# A nanobody against a DUF1573 domain-containing protein

The target was a DUF1573 domain-containing protein from Flammeovirgaceae.

Target sequence: MKIITKYILLFSLFLLTSLSHAQENEEDWQELSIQDGVEFVWMKTSSKISGNLNVVIKVKNTNPYKVFVAFEPTFICSEDKEENQPKEEIYLEADTEPSLHSFRVCTLENEPSVELKNLIIRKEN

Starting nanobody, numbered sequentially along the chain: QVQLVESGGGSVQAGGSLRLSCAASGSISSFYLVGWFRQAPGKEREGVAALRTGDGSTYYANSVKGRFTVSLDNAKNTVYLQMNSLKPEDTALYYCAATKYRTRNPLDFILYQYWGQGTQVTVSA

Here is the predicted structure of the unmutated complex.
């Protein structure tokens, strides 16, 4: 059991891992920003039906106090193409589950980047 | 590990009714949102109805308002979708889903973490 068995094992593991990651491991987050105890990460998946990327920004409050968070996500789809999104505002309690914010952006682009413009983080209480 | 299992799908003539059930292996009250989604061939998966577990707030797609009702039975750890006045356009694979994350878009499928395998609903003219 040498070269052929090794490839069969690797191929089978890849298939199982891909199916499992599609069903069980849905958290493929990239770091975006950490500011004032608030963590921003994001992930993307493509849609073949719409042709857009489905983008989610996750916002987590790690402070021991309530915060107000506001930001305007801008997606850079290519060198000359940006897609600005409406302002997002949320209150996050201490120790609460993160907030998720979804967007459909960047038709046919594979490697967009994101910027958080007009970021406000304010202690509440 | 959370598992969601749908049941109650089937074939019915237009104007008929079906009730879908979603049993969860973990406590449904531990999620922020539970909901029903559907996908027809060649179409994007779309939100149908959702329920916020903390206060019982419900959300419906415009296409199903007044015909569909989502409900939660905490004692049975089960989410229901009562579907009345069914139309051929309601034909789809129906999924139960849940998320622990906060969101302002309760019918956006990209924001849900846990999914069932789906149950088929077919409505004949």
């Amino acid at each position: 059991m040498k070269i052929i068995t090794k490839y069969i094992l690797l191929f089978s593991l890849f298939l199982l891992t891909s199916l499992s990651h599609a069903q069980e491991n849905e958290e493929d987050w990239q770091e975006l920003s950490i500011q004032d105890g608030v963590e921003f990460v994001w992930m993307k998946t493509s849609s073949k039906i719409s042709g857009n990327l489905n983008v989610v920004i996750k916002v987590k409050n790690t402070n021991p106090y309530k915060v107000f968070v506001a930001f305007e996500p801008t997606f850079i789809c290519s060198e000359d193409k940006e897609e600005n999104q409406p302002k997002e505002e949320i209150y996050l309690e201490a120790d609460t589950e993160p907030s998720l914010h979804s967007f459909r952006v960047c038709t046919l682009e594979n490697e967009p980047s994101v910027e958080l413009k007009n970021l406000i983080i304010r202690k509440e209480n | 590990q959370v598992q969601l299992v749908e049941s109650g799908g089937g074939s019915v003539q237009a104007g008929g009714s079906l009730r879908l059930s979603c049993a969860a292996s973990g406590s449904i009250s531990s999620f922020y949102l539970v909901g029903w989604f559907r996908q027809a061939p060649g179409k994007e998966r779309e939100g149908v109805a959702a329920l916020r577990t903390g206060d019982g707030s419900t959300y419906y797609a415009n296409s199903v308002k007044g015909r569909f009702t989502v409900s939660l039975d905490n004692a049975k750890n089960t989410v229901y979708l009562q579907m009345n006045s069914l139309k051929p356009e309601d034909t789809a694979l129906y999924y139960c889903a849940a998320t622990k994350y906060r969101t302002r878009n309760p019918l956006d499928f990209i924001l849900y973490q846990y999914w069932g395998q789906g149950t088929q609903v077919t409505v004949s003219a």

All structures and effects on binding described here were computed, not measured.

## CDR3 and the target's strands

The first mutant, Phe109→Leu + Ile110→Val in CDR3, showed a large decrease in predicted affinity. In the parent, Phe109 grazed target Asn54 and Arg104, while Ile110 lay against target Asn54 and Val56. The mutant could not be placed reliably. Smaller side chains may have left this patch underfilled, but their effects could not be separated.

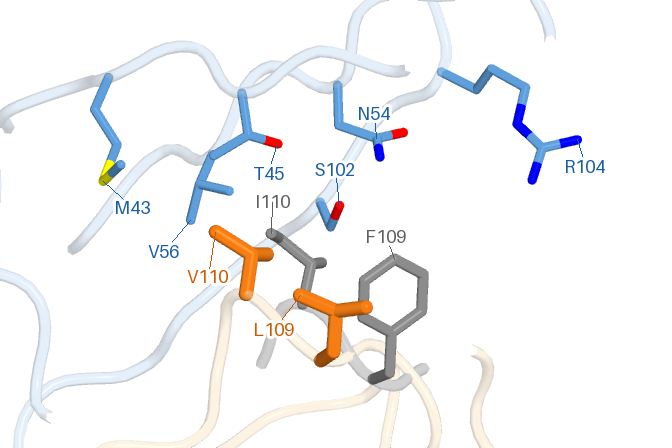
Phe109→Leu + Ile110→Val near target Asn54, Val56 and Arg104, with old side chains gray, new ones orange and target residues blue. Only one of the repeated predictions is pictured each time, with dashes for its possible hydrogen bonds; some don't hold up in repeat predictions, and the text doesn't count them.

With Arg102→Ile + Phe109→Tyr, predicted affinity increased, and this mutant became the parent. Like arginine, Ile102 in CDR3 formed backbone hydrogen bonds with target Pro98 and Leu100 and rested on Ser99. Tyr109 kept phenylalanine's glancing contacts. Isoleucine favors an extended backbone and may have steadied the pairing, though the unchanged contacts credited neither replacement.

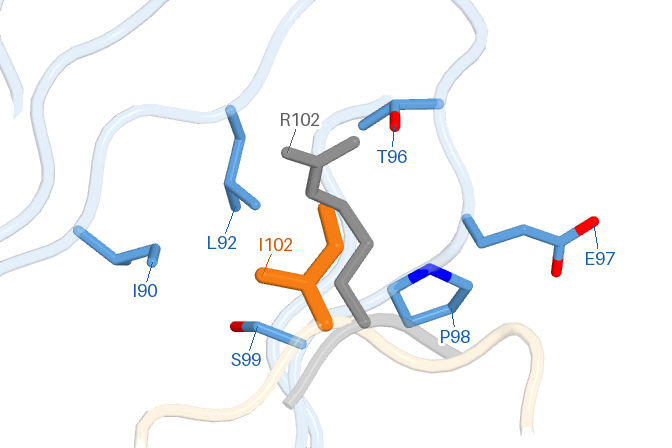
Arg102→Ile beside target Thr96, Pro98 and Ser99.

## Around binder position 104

Arg104→Gly in CDR3 sharply decreased predicted affinity. The parent's arginine donated a hydrogen bond to the backbone of target Glu89, whereas the mutant had no dependable binding geometry. Glycine removes the side chain and frees the backbone, and either effect could have unsettled the loop.

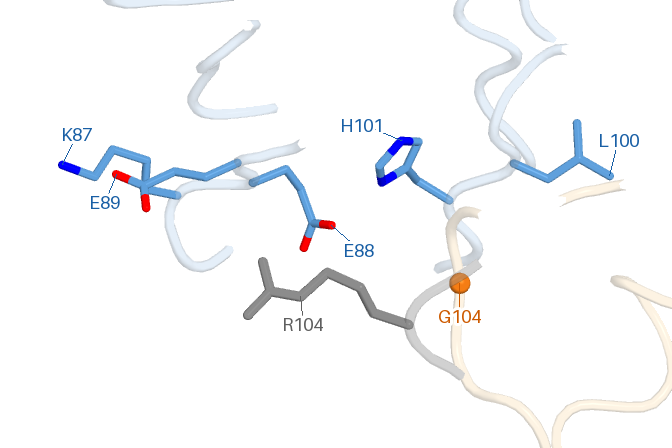
Arg104→Gly, overlaid on the parent's pose, near target Glu88 and Glu89.

Arg104→Pro left predicted affinity essentially unchanged, and the parent was kept. Proline gave up the bond to target Glu89 but settled against His101, while binder Asn105 gained a hydrogen bond to the backbone of target Ser102. A positive charge was apparently dispensable here.

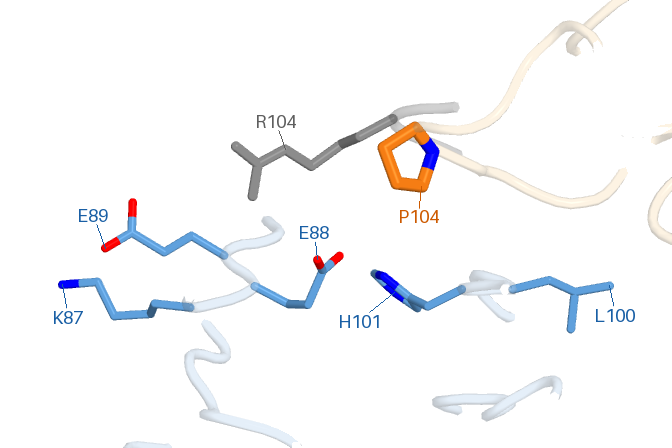
Arg104→Pro near target Glu89 and His101.

Predicted affinity fell steeply for Tyr101→Leu + Arg104→Tyr. Tyr101, also in CDR3, had nestled against target Lys58, Pro98 and Leu100, and Arg104 had reached Glu89. No convincing complex emerged. Losing the broad ring at 101, adding one at 104, or both could have been responsible.

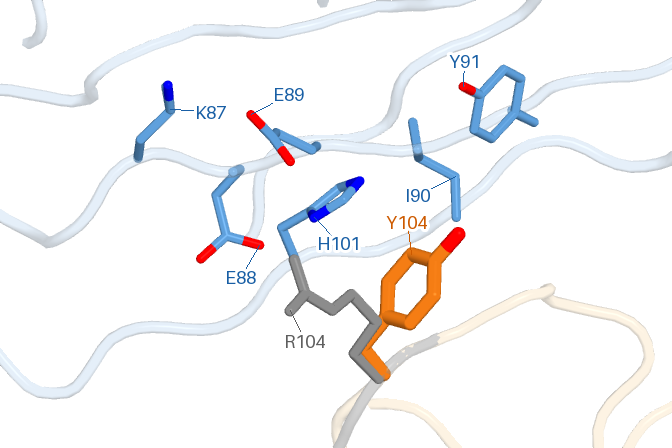
Arg104→Tyr, overlaid on the parent's pose, near target Glu89, Ile90 and His101.

Arg104→Leu increased predicted affinity and was carried forward. The hydrogen bond to target Glu89 gave way to a nonpolar contact with Ile90. Burying two aliphatic surfaces together was probably worth more than a polar bond made in competition with water.

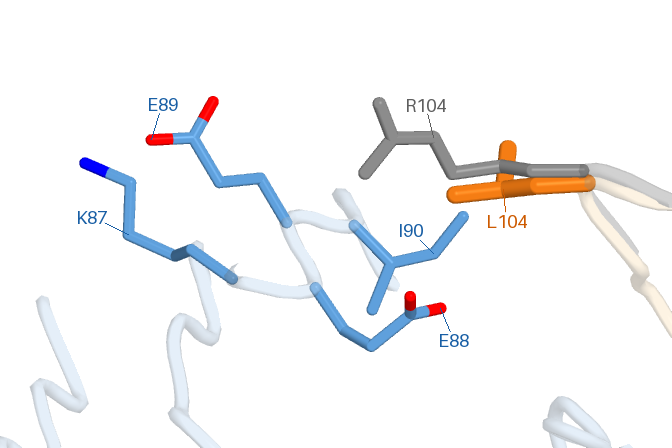
Arg104→Leu beside target Glu89 and Ile90.

## The periphery

An increase in predicted affinity followed Ser57→Asn + Tyr114→Thr, in CDR2 and CDR3 respectively, and both entered the parent. Neither position touched the target consistently, before or after. Binder Ile110 gained a contact with target Ser102, suggesting an indirect adjustment of the loop, but the contacts offered no firm explanation.

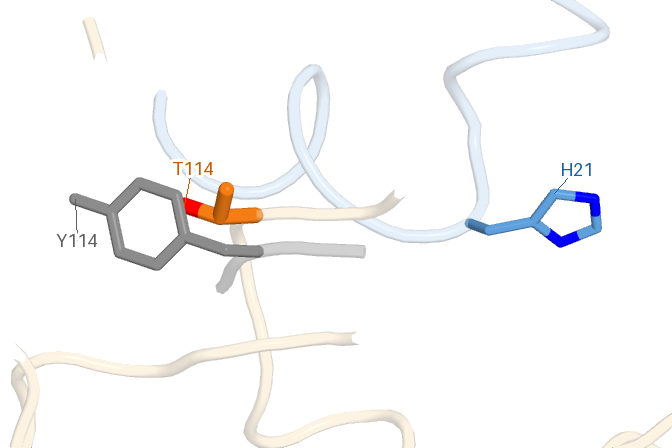
Tyr114→Thr with target His21.

## The CDR3 face around target Leu100 and Ser102

Tyr101→Trp + Asp108→Glu caused a large decrease in predicted affinity. The parent's Tyr101 fitted against target Lys58, Pro98 and Leu100, and its Asp108, in CDR3, formed a hydrogen bond with target Ser102 and a salt bridge with target Arg104. The mutant's placement was uncertain. Both replacements kept their chemical class but added bulk or length, so fit may have mattered as well as chemistry.

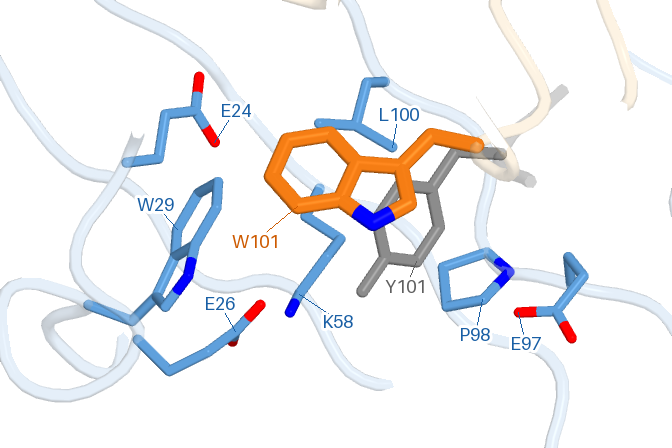
Tyr101→Trp near target Lys58, Pro98 and Leu100.

For Leu104→His + Leu111→Pro, predicted affinity dropped markedly. Histidine left target Ile90, hydrogen-bonded to Glu88 and the Ser102 backbone, and touched His101 and Phe103. In CDR3, Leu111 had spanned target Val56, Leu100 and Ser102, but proline reached only Leu100. Binder Tyr101 also lost target Lys58, and Ile110 lost target Val56 and Arg104. The new polar bonds apparently could not offset the lost packing.

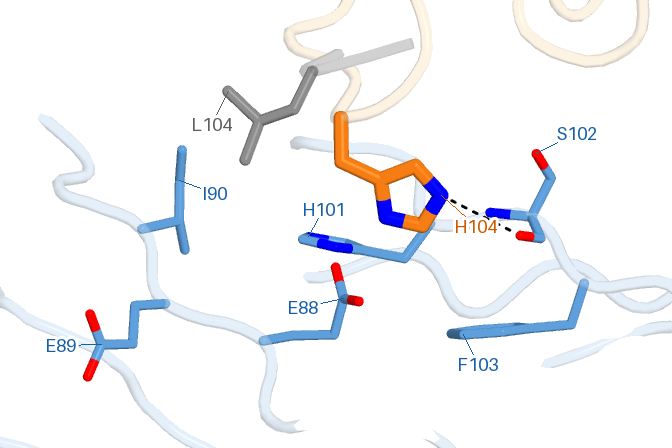
Leu104→His among target Glu88, Ile90, His101, Ser102 and Phe103.

Asp108→Ile alone decreased predicted affinity. Isoleucine could form neither the hydrogen bond to target Ser102 nor the salt bridge to target Arg104, and merely brushed the serine. Binder Ile110 lost its contacts with target Val56, Ser102 and Arg104. Framework Glu44 took up a salt bridge with that arginine, without making up the difference. The aspartate probably both bound the target and positioned its neighbors.

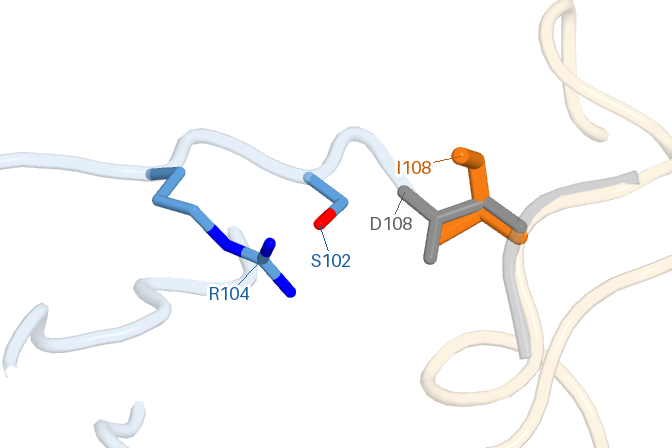
Asp108→Ile beside target Ser102 and Arg104.

Predicted affinity also decreased with Ile102→Arg + Leu111→Ile. The restored arginine kept the backbone pairing but lacked the contact that Ile102 now made with target Thr96. Ile111, branched closer to the backbone than leucine, retained target Leu100 but lost Val56 and Ser102. Binder Asn105 gained hydrogen bonds to target Ser102, while Tyr101 lost target Lys58 and Ile110 lost target Arg104. Either replacement could have loosened the fit.

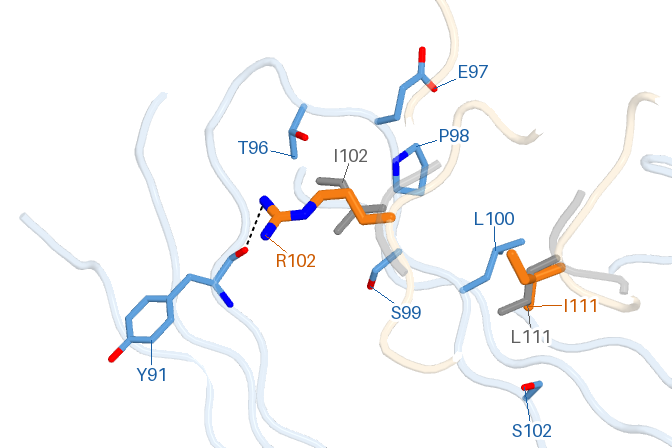
Ile102→Arg + Leu111→Ile near target Thr96, Ser99, Leu100 and Ser102.

Leu104→Asn + Leu111→Phe greatly decreased predicted affinity. The nanobody adopted a different pose, in which Asn104 only skimmed target Gln85 and Pro86 instead of meeting Ile90. Phe111 lay on target Ser102, Phe103 and Arg104, away from Val56 and Leu100. A polar group at one nonpolar site and a bulky ring at the other may have disfavored the original arrangement.

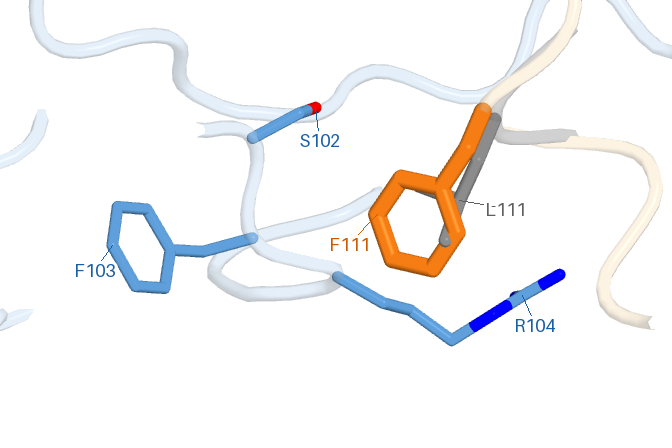
Leu111→Phe near target Ser102, Phe103 and Arg104, with the parent overlaid on the mutant's pose.

## Binder positions 101 and 109

Tyr101→Ile + Tyr109→Arg brought a steep decrease in predicted affinity. In the parent, Tyr101 covered target Lys58, Pro98 and Leu100, and Tyr109 by now formed a hydrogen bond with target Asn54. No reliable pose was found for the mutant. Isoleucine lacks a flat aromatic face, and the new arginine might have been repelled by target Arg104.

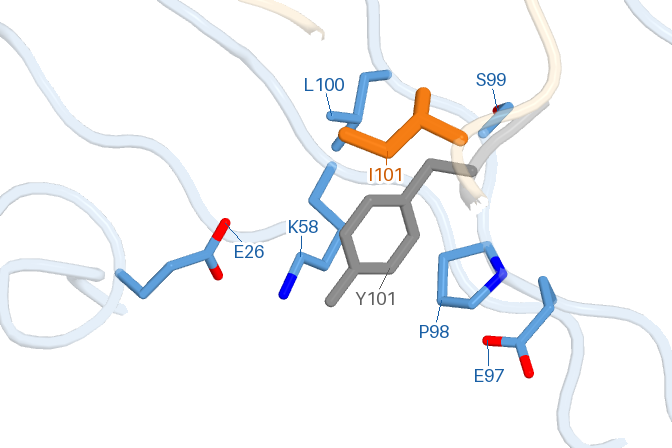
Tyr101→Ile, overlaid on the parent's pose, near target Lys58, Pro98 and Leu100.

With Tyr101→Lys + Asp108→Asn, predicted affinity fell heavily. Lysine put a positive charge where the ring had met target Lys58, and asparagine removed the charge that had paired with target Arg104. Both plausibly worsened the electrostatics, though the modelled complex was too uncertain to show it.

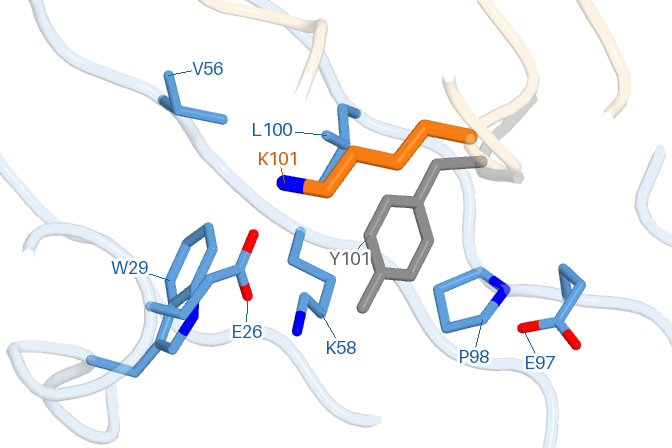
Tyr101→Lys, overlaid on the parent's pose, near target Lys58, Pro98 and Leu100.

Tyr109→Leu by itself produced a large decrease in predicted affinity. The hydrogen bond to target Asn54 vanished, and leucine found no lasting partner. Binder Ile110 and Leu111 both lost target Val56, and Ile110 also lost target Arg104. Since phenylalanine had supported a complex without a hydroxyl, the ring itself probably helped to brace this stretch of CDR3.

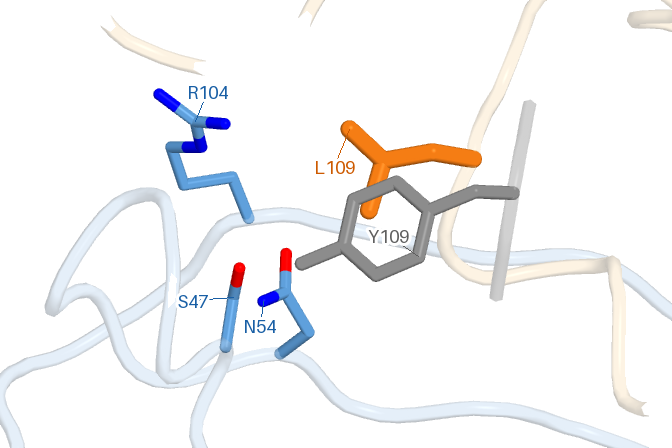
Tyr109→Leu near target Ser47, Asn54 and Arg104.

## The backbone pairing

Ile102→Pro + Leu104→Pro decreased predicted affinity. Pro102, which has no amide hydrogen to donate, lost the backbone bond with target Pro98 but kept that with Leu100. It still touched target Ser99 and traded Thr96 for Glu97. Pro104 exchanged target Ile90 for His101, and binder Asn105 gained hydrogen bonds to target Ser102. The weakened pairing and the loss of leucine's contact may both have contributed.

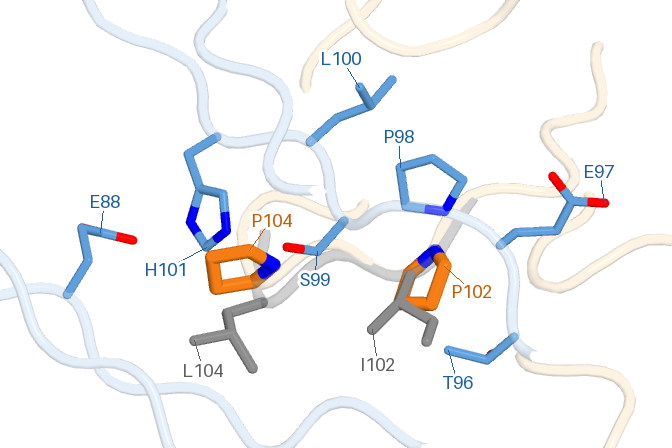
Ile102→Pro + Leu104→Pro near target Glu97, Pro98, Ser99, Leu100 and His101.

## What the target asks of a binder

The best design carried Ser57→Asn + Arg102→Ile + Arg104→Leu + Phe109→Tyr + Tyr114→Thr. Its predicted affinity was far above that of the starting nanobody, and its interface was modelled with confidence.

Final sequence: QVQLVESGGGSVQAGGSLRLSCAASGSISSFYLVGWFRQAPGKEREGVAALRTGDGNTYYANSVKGRFTVSLDNAKNTVYLQMNSLKPEDTALYYCAATKYITLNPLDYILYQTWGQGTQVTVSA

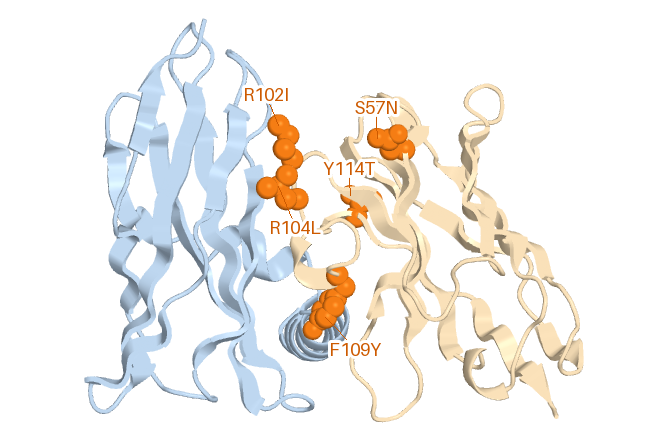
The final complex, with the target pale blue, the binder pale orange and the side chains that differ from the start as orange spheres.

The predictions favored an interface carried by CDR3, with framework Glu44 hydrogen-bonded to target Ser47 and binder Lys100 resting on target Glu97. At binder position 102 they favored a residue, here isoleucine, whose backbone could pair with target Pro98 and Leu100. Position 104 did best with leucine against target Ile90, and position 108 with aspartate facing target Ser102 and Arg104. Tyr109 reached target Asn54, while Ile110 and Leu111 together covered target Asn54, Val56, Leu100 and Ser102. Tyr101 lay against target Lys58, Pro98 and Leu100. Every mutant altering 101, 110 or 111 had lower predicted affinity, although each also carried a second replacement.

The clearest things to avoid were glycine at 104, isoleucine in place of the acid at 108 and leucine in place of the ring at 109. Paired replacements also argued, less directly, against proline at 102 or 111 and against trading nonpolar packing for new hydrogen bonds.